The binder covered a largely helical surface of FlgB, a flagellar basal body rod protein from Deltaproteobacteria, where hydrophobic side chains lay among charged ones. Every structure and every effect on binding described here was computed, not measured in a laboratory.

Target sequence: MKTDFTVSVLAKAMNLRLQKHSAIASNLANADTPGFRPRSVSFEESLQQAVERRDTRQLGGLQARIEITDDGVPRLDGNSVSVDKQMAEMTENSTVYSATAEFLRRKLGMIKRVIE

Starting design, a 94-residue minibinder: MRILLLALKLRDDDGDEIWYYIFKSGGDYYPVEIEVEDDEDDEDAYRAVVALYDMDGEDEDERVVRREVTIEVRSLDGLEEIAESLVEQYEEAQ

The predicted pose of the binder on its target:
Amino acid sequence: MKTDFTVSVLAKAMNLRLQKHSAIASNLANADTPGFRPRSVSFEESLQQAVERRDTRQLGGLQARIEITDDGVPRLDGNSVSVDKQMAEMTENSTVYSATAEFLRRKLGMIKRVIE
Amino acid sequence: MRILLLALKLRDDDGDEIWYYIFKSGGDYYPVEIEVEDDEDDEDAYRAVVALYDMDGEDEDERVVRREVTIEVRSLDGLEEIAESLVEQYEEAQ
């Protein structure tokens, strides 16, 4: 059974957004942990490359890259998490996830109508 | 000021292009889909259907296209700007 490439890309994009959400939640859970530095999640360049190459194997194996990136000047305890920044990123990531899910839903609806 | 949050340029199994954008402006989010097909009457042209979707519909039956245009273009290079223009026109009508 062959999955449509567009469907695969949209589904992977949603999966990567779930991974980003998890990292943001972890940053928020550690907003008061001494010395904690937030994790930043990136995947857009790798996703775009897999899309441009139409590489189904690269797409299927693609994982978000996690890096440590300070939100700003560390506090006296060494923690550099900005709660306001992390909350904003969580909201935006959730919204992009939902919009991507709508694109997927519409694509699946187009495929179903053609078959029927 | 509009910020681009997603840009995916895809070709489906039939060879048609489908592009997806998500713009952010004024605290709101604007998902745009562009379907590209060859113009049947002009081999040097493309027909693009640019559609802006509603993010406020929580019921699947109420998720609707807010604005849609069909245009003929000679190059795909400007389609992102066209998508952004559609969002701008929609915002001005609100």

The starting binder laid its strands across the target's Thr6, Val9, Val96, Ala99 and Phe103, with salt bridges to Glu92, Arg106 and Lys107. Each mutant carried one or two changes in the binder and was compared with the parent, the best design up to that point.

Once p.Leu10Ile was introduced, binding was expected to increase relative to the parent. In the first strand, leucine had packed against the target's Thr6, Val9 and Val51, and isoleucine also reached Phe5. Its β-branched shape suits a strand and may have fitted this patch more closely. The change was carried forward.

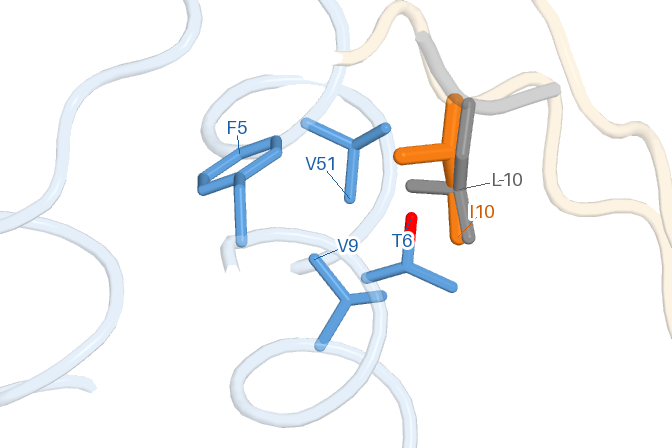
The p.Leu10Ile change beside the target's Phe5, Thr6, Val9 and Val51, with the old side chain gray, the new one orange and target residues blue. Each close-up shows one of several predicted models, with close polar atoms joined by dashes; some don't hold up in repeat predictions, and the text doesn't count them.

With p.Tyr20Asn + p.Met55Val, predicted binding came out weaker than the parent's. Tyr20, in the second strand, had spanned the target's Thr6, Leu10 and Phe103, whereas asparagine reached only Phe103. In a loop, valine gave up methionine's contact with the target's Ala99 and merely grazed Thr95. Either shortened side chain could have been responsible.

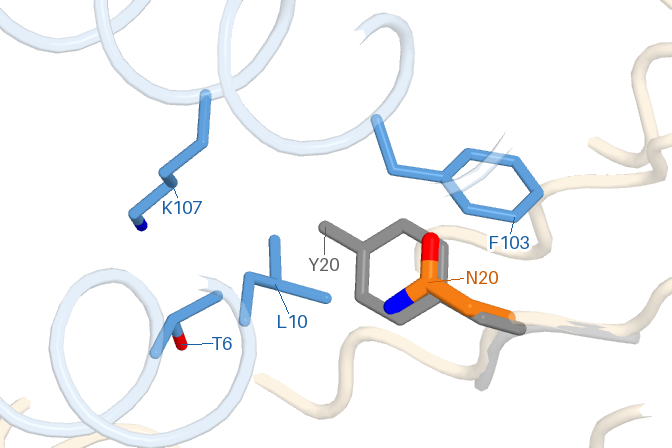
The p.Tyr20Asn change with the target's Thr6, Leu10, Phe103 and Lys107.

For p.Arg11Asn, modelled affinity was sharply lowered. Asparagine kept the first strand's backbone hydrogen bond to the target's Arg54 but lost arginine's packing against it. The binder's Leu6 also left the target's Phe103, and Ala7 lost its backbone hydrogen bond to the target's Gln48. The long side chain may have helped seat the strand despite the like charges.

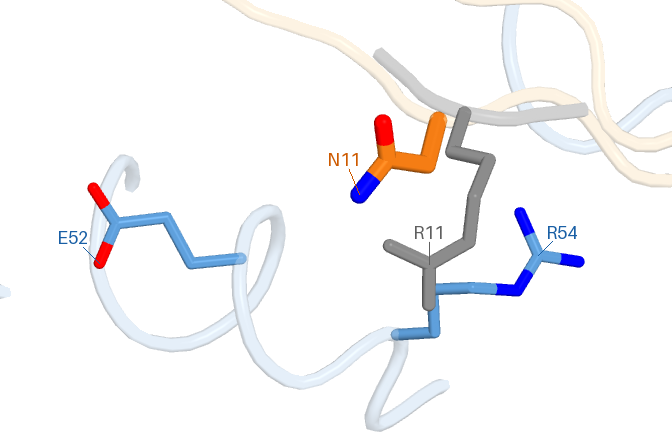
The p.Arg11Asn change with the target's Glu52 and Arg54.

The p.Tyr53Ile + p.Arg63Tyr mutant was assessed next, and its computed binding was stronger than the parent's. In the fourth strand, isoleucine still packed on the target's Arg106 but lost tyrosine's hydrogen bond to it and the contact with Phe103. Loop residue Arg63 had sat near the target's Arg106 and Arg113; tyrosine kept the Arg106 packing without the positive charge. Met55 also gained the target's Ser98. Relief of repulsion was plausible, though neither change was tested alone. Both were kept.

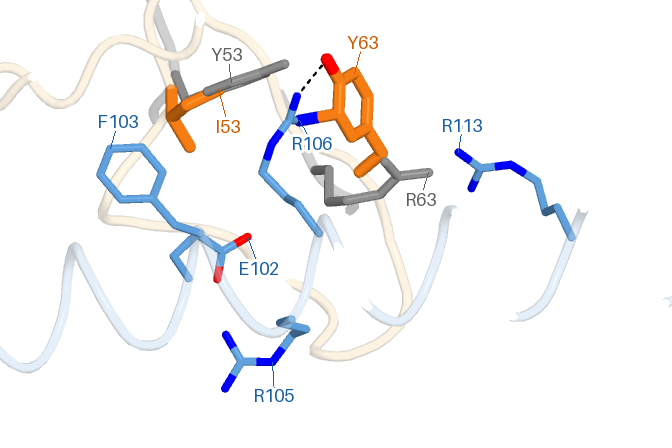
The p.Tyr53Ile + p.Arg63Tyr changes with the target's Glu102, Phe103, Arg105, Arg106 and Arg113.

Carrying p.Ala51Asp, the binder was predicted to bind far less readily. Alanine, in the fourth strand, had only brushed the target's Arg106, and aspartate made no lasting contact. The binder's Leu6, Ala7 and Ile18 lost their contacts with the target's Phe103, Gln48 and Thr6, respectively. Aspartate is a poor strand former and may have disturbed the sheet.

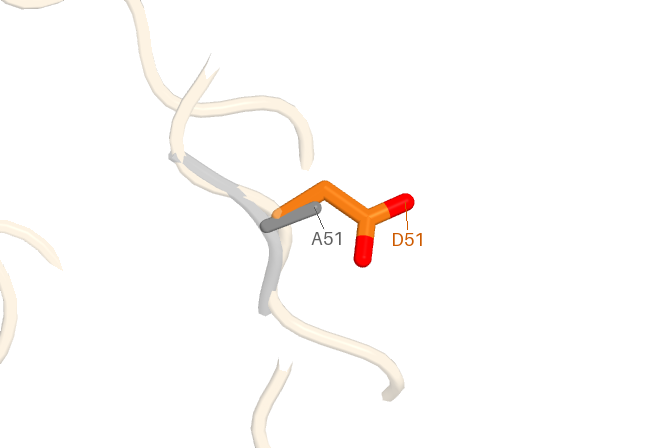
The p.Ala51Asp change, with the old binder laid onto the new pose and no target residue near enough to draw.

Once p.Thr70Val was made, binding was expected to stay roughly level. Neither side chain at this fifth-strand position made steady contact with the target, and the two are similar in shape. The parent was retained.

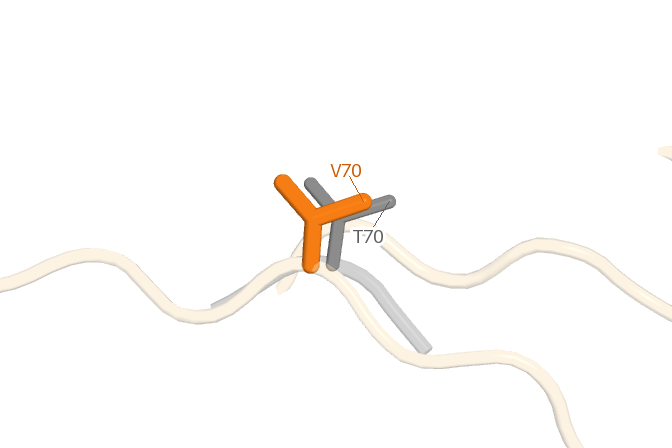
The p.Thr70Val change, with no target residue near enough to draw.

With p.Tyr29Phe + p.Glu33Tyr, both in the third strand, computed binding came out weaker. Phenylalanine preserved the packing on the target's Glu92 and Thr95, while Tyr33 replaced a salt bridge to the target's Arg106 with a hydrogen bond and packing. The binder's Ala7 and Ile18 also lost contacts. The missing charge pair may have mattered, but so may the missing hydroxyl at position 29.

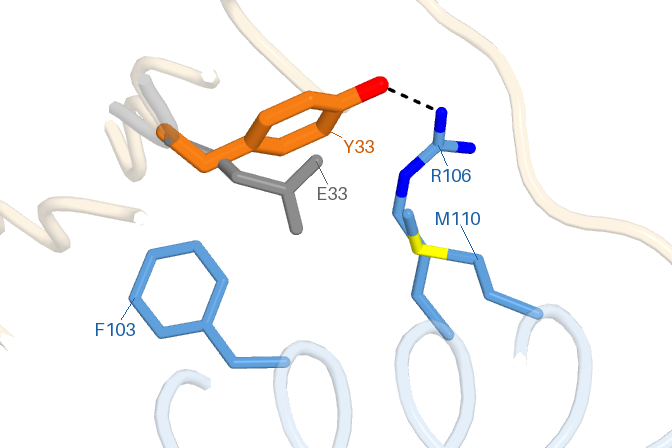
The p.Glu33Tyr change with the target's Phe103, Arg106 and Met110.

In p.Asp12Val + p.Tyr29Leu, predicted affinity was greatly lowered. First-strand Asp12 had only grazed the target's Arg54, and valine made similarly faint contact with Thr6 and Arg54. Leu29 held the target's Thr95 but not Glu92, suggesting that it lacked the ring's reach. The binder's Glu35 also came away from the target's Met110.

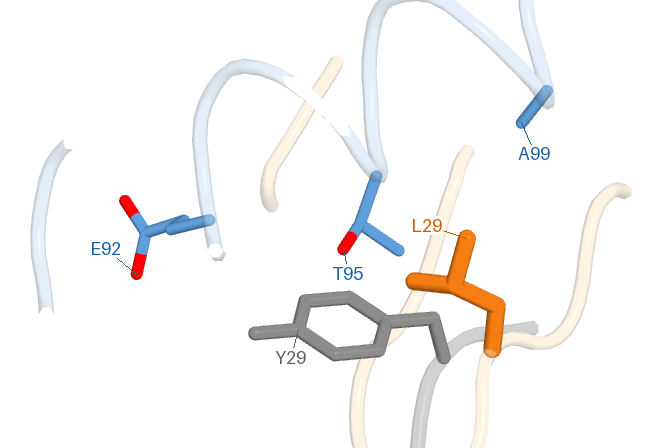
The p.Tyr29Leu change with the target's Glu92, Thr95 and Ala99.

Next came p.Leu6Glu + p.Ile53Val, whose modelled binding was about on par with the parent's. In the first strand, glutamate traded leucine's packing on the target's Phe103 for a salt bridge to Arg17 and a hydrogen bond to Thr100. Val53 kept the target's Arg106 and picked up Phe103. Gains and losses may have cancelled, and neither change was kept.

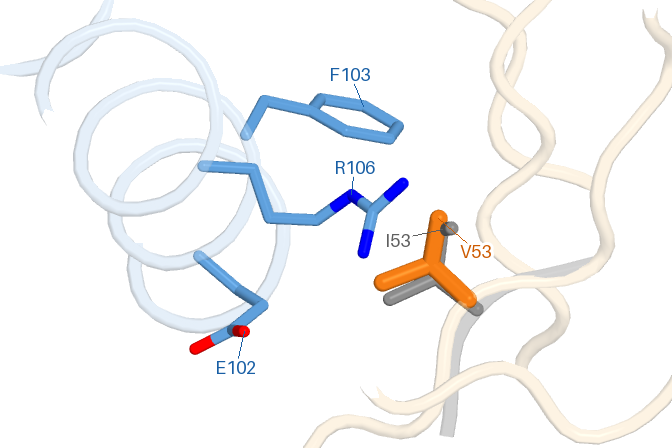
The p.Ile53Val change with the target's Glu102, Phe103 and Arg106.

Bearing p.Tyr29Lys + p.Tyr63Gln, the binder was predicted to bind less readily. Lysine touched the target's Thr95 but did not pair with Glu92, and the binder's Lys24 lost its own salt bridge there. Gln63 kept the packing on the target's Arg106 and added hydrogen bonds to it and Glu102. These, and new packing by Leu6 and Met55, apparently did not make up for the losses.

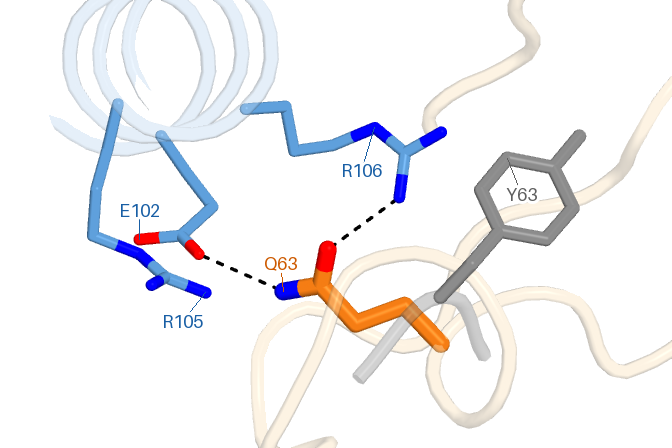
The p.Tyr63Gln change with the target's Glu102, Arg105 and Arg106, the old binder laid onto the new pose.

Once p.Leu6Met + p.Pro31Ala was introduced, binding was expected to increase. Methionine packed on the target's Phe103 as leucine had, and third-strand Ala31 kept Phe103 while losing proline's contact with Ala99. The binder's Ile18 moved from the target's Thr6 to Met110, Glu33 gained Phe103, and Tyr63 moved from Arg106 to Glu102; Ile53 also left Arg106. Methionine's flexibility or alanine's more regular backbone could have let the sheet settle differently. Both changes were carried forward.

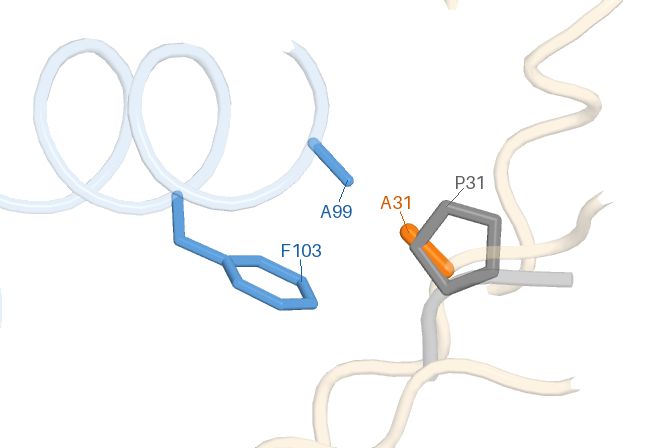
The p.Pro31Ala change with the target's Ala99 and Phe103.

With p.Ala31Val, predicted binding came out much weaker. Valine still touched the target's Phe103, but the binder's Ile18 lost Met110 and Glu33 lost Phe103, while Met6 and Ile53 gained contacts. Since alanine and the compact proline ring had both been accommodated, a branched side chain may have crowded this spot.

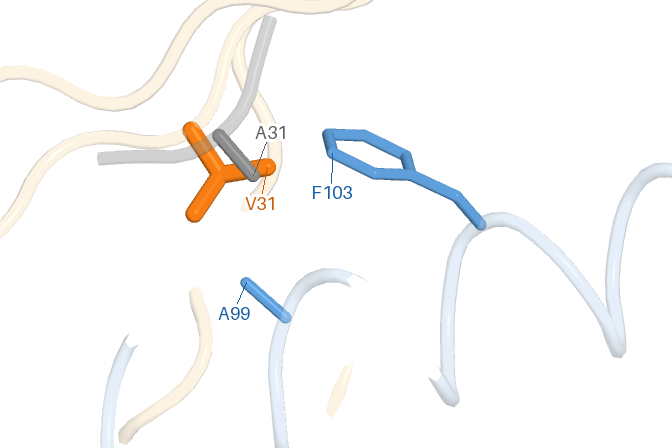
The p.Ala31Val change with the target's Ala99 and Phe103.

For p.Asp13Asn + p.Glu35Trp, computed affinity was lowered. Loop residue Asp13 had formed salt bridges with the target's Lys2 and Arg54, whereas neutral asparagine only skimmed Thr3, Asp4 and Phe5. In the third strand, tryptophan lost glutamate's packing on the target's Met110 and scarcely met Arg106. Ile18 and Met55 of the binder lost packing too, while Arg11 and Ile53 gained some. Either change could explain the decline.

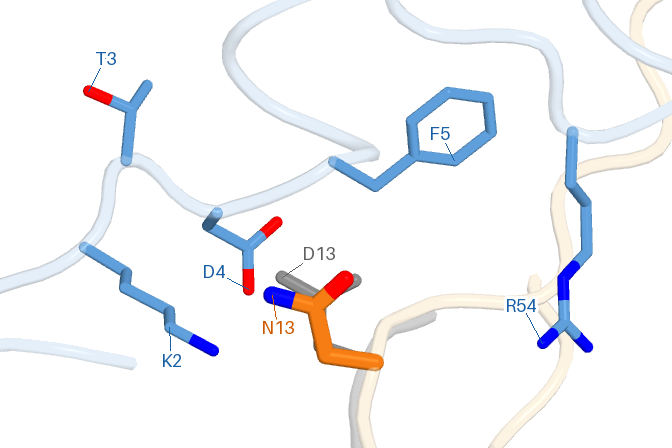
The p.Asp13Asn change with the target's Lys2, Thr3, Asp4, Phe5 and Arg54.

When p.Ala31Asp + p.Met55Ile was assessed, its modelled binding was far weaker than the parent's. Aspartate lost the target's Phe103, and isoleucine exchanged methionine's packing on Ser98 and Ala99 for glancing contacts with Ala99 and Glu102. The binder shifted, and its Lys24 and Tyr29 both left the target's Glu92. A charge facing a hydrophobic patch was a likely burden, although the shorter residue 55 may have contributed.

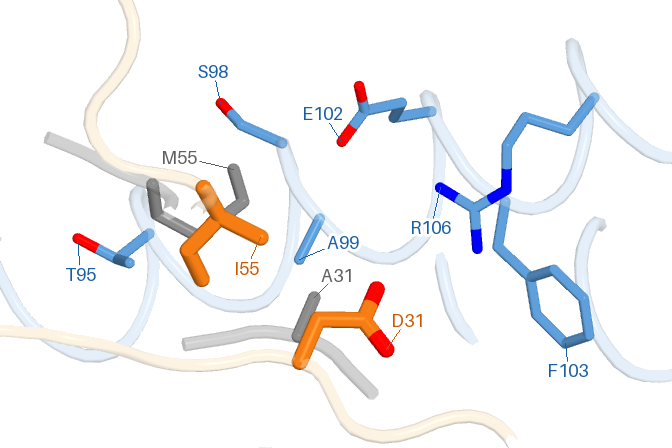
The p.Ala31Asp + p.Met55Ile changes with the target's Thr95, Ser98, Ala99, Glu102, Phe103 and Arg106.

Carrying p.Arg11Pro + p.Ala51Pro, the binder was predicted to bind much less readily. Arg11 had made a backbone hydrogen bond to the target's Arg54, and Ala51 had brushed Arg106, but this mutant could not be placed reliably on the target. Proline lacks a backbone NH and could have disrupted either strand.

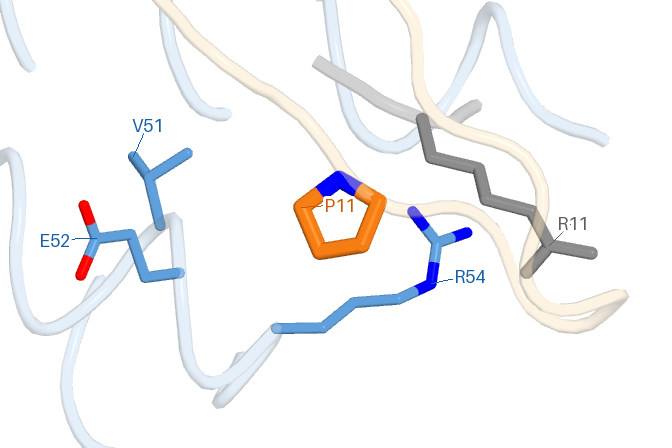
The p.Arg11Pro change with the target's Val51, Glu52 and Arg54.

Once p.Ile10Phe + p.Tyr20Phe was made, binding was expected to decrease steeply. Phe10 kept the target's Phe5, Thr6 and Val9 and added Val51, while Phe20 kept tyrosine's partners. The binder gained backbone hydrogen bonds to the target's Gln48 and Arg54, though its Ile18 lost Met110. The contacts did not explain so large a drop.

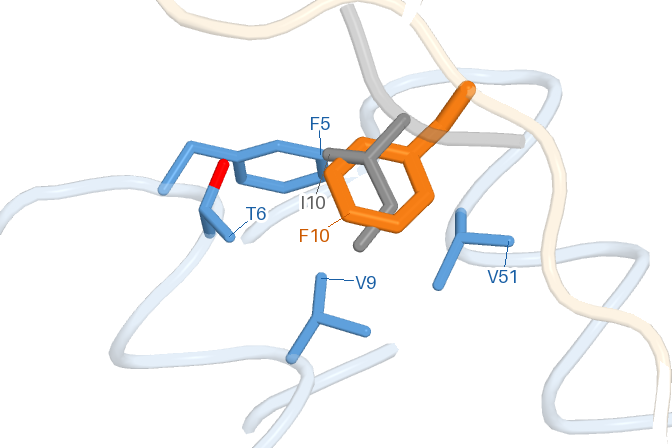
The p.Ile10Phe change with the target's Phe5, Thr6, Val9 and Val51.

With p.Tyr29Lys + p.Met55Val, computed binding came out far weaker. Lysine again held only the target's Thr95, and Lys24 again lost its salt bridge to the target's Glu92. Val55 kept the target's Ala99 but traded Ser98 for Glu102. Despite some new packing elsewhere, the binder also lost the target's Leu47 and Met110. Loosening around Glu92 may have been part of the cost.

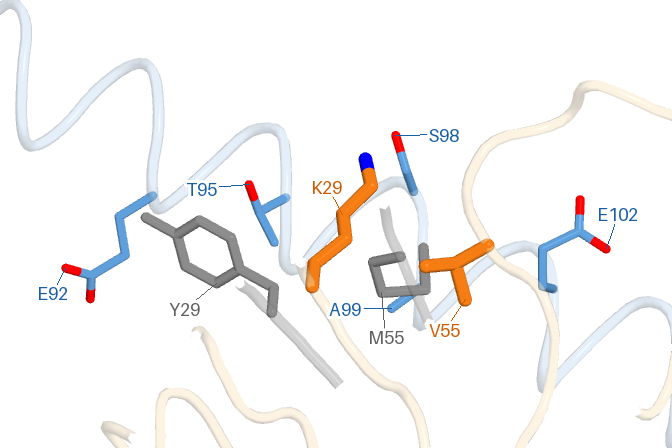
The p.Tyr29Lys + p.Met55Val changes with the target's Glu92, Thr95, Ser98, Ala99 and Glu102.

For p.Tyr29Leu alone, predicted affinity was greatly lowered. Leucine kept the target's Thr95 and lost Glu92, while the binder's Ile53 regained the target's Arg106. This isolated change suggested that tyrosine's reach across both residues mattered, and that hydrophobicity alone was not enough.

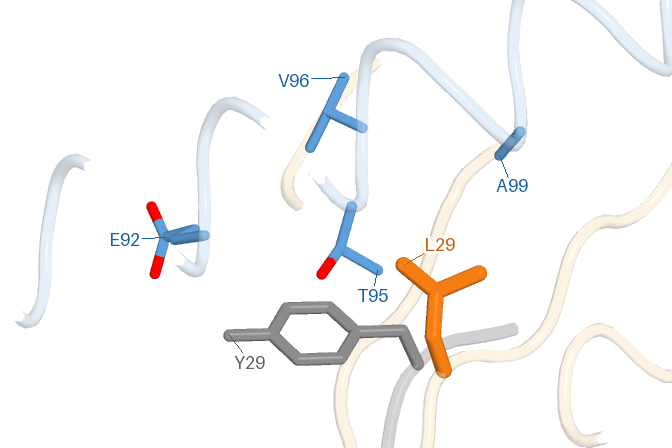
The p.Tyr29Leu change with the target's Glu92, Thr95, Val96 and Ala99.

The best design overall was p.Leu6Met + p.Leu10Ile + p.Pro31Ala + p.Tyr53Ile + p.Arg63Tyr. It was predicted to bind far better than the starting design, with a confidently modelled interface.

Final design: MRILLMALKIRDDDGDEIWYYIFKSGGDYYAVEIEVEDDEDDEDAYRAVVALIDMDGEDEDEYVVRREVTIEVRSLDGLEEIAESLVEQYEEAQ

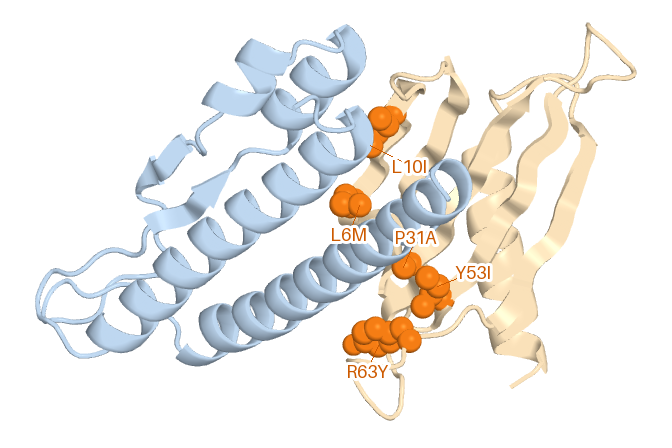
The final complex, with the target pale blue, the binder pale orange and side chains that differ from the start as orange spheres.

The predictions favored a sheet covering the target's Val96, Ala99 and Phe103 with the binder's Leu5, Met6, Tyr20, Ile22 and a small Ala31. Changes made singly gave the firmest guidance: isoleucine at binder position 10 against the target's Phe5, Thr6 and Val9; arginine at 11 beside Arg54; tyrosine at 29 across Glu92 and Thr95; and alanine at 31 and 51. Paired changes suggested, less certainly, keeping a long methionine at 55 and a neutral residue at 63 near the target's arginines. They also supported complementary charges, with the binder's Asp13 facing Lys2 and Arg54, Lys24 facing Glu92, and Glu33 facing Arg106. The predictions disfavored leucine at 29, valine at 31, asparagine at 11 and aspartate at 51, as well as mutants with new strand prolines, a charge at 31 or phenylalanine at both 10 and 20.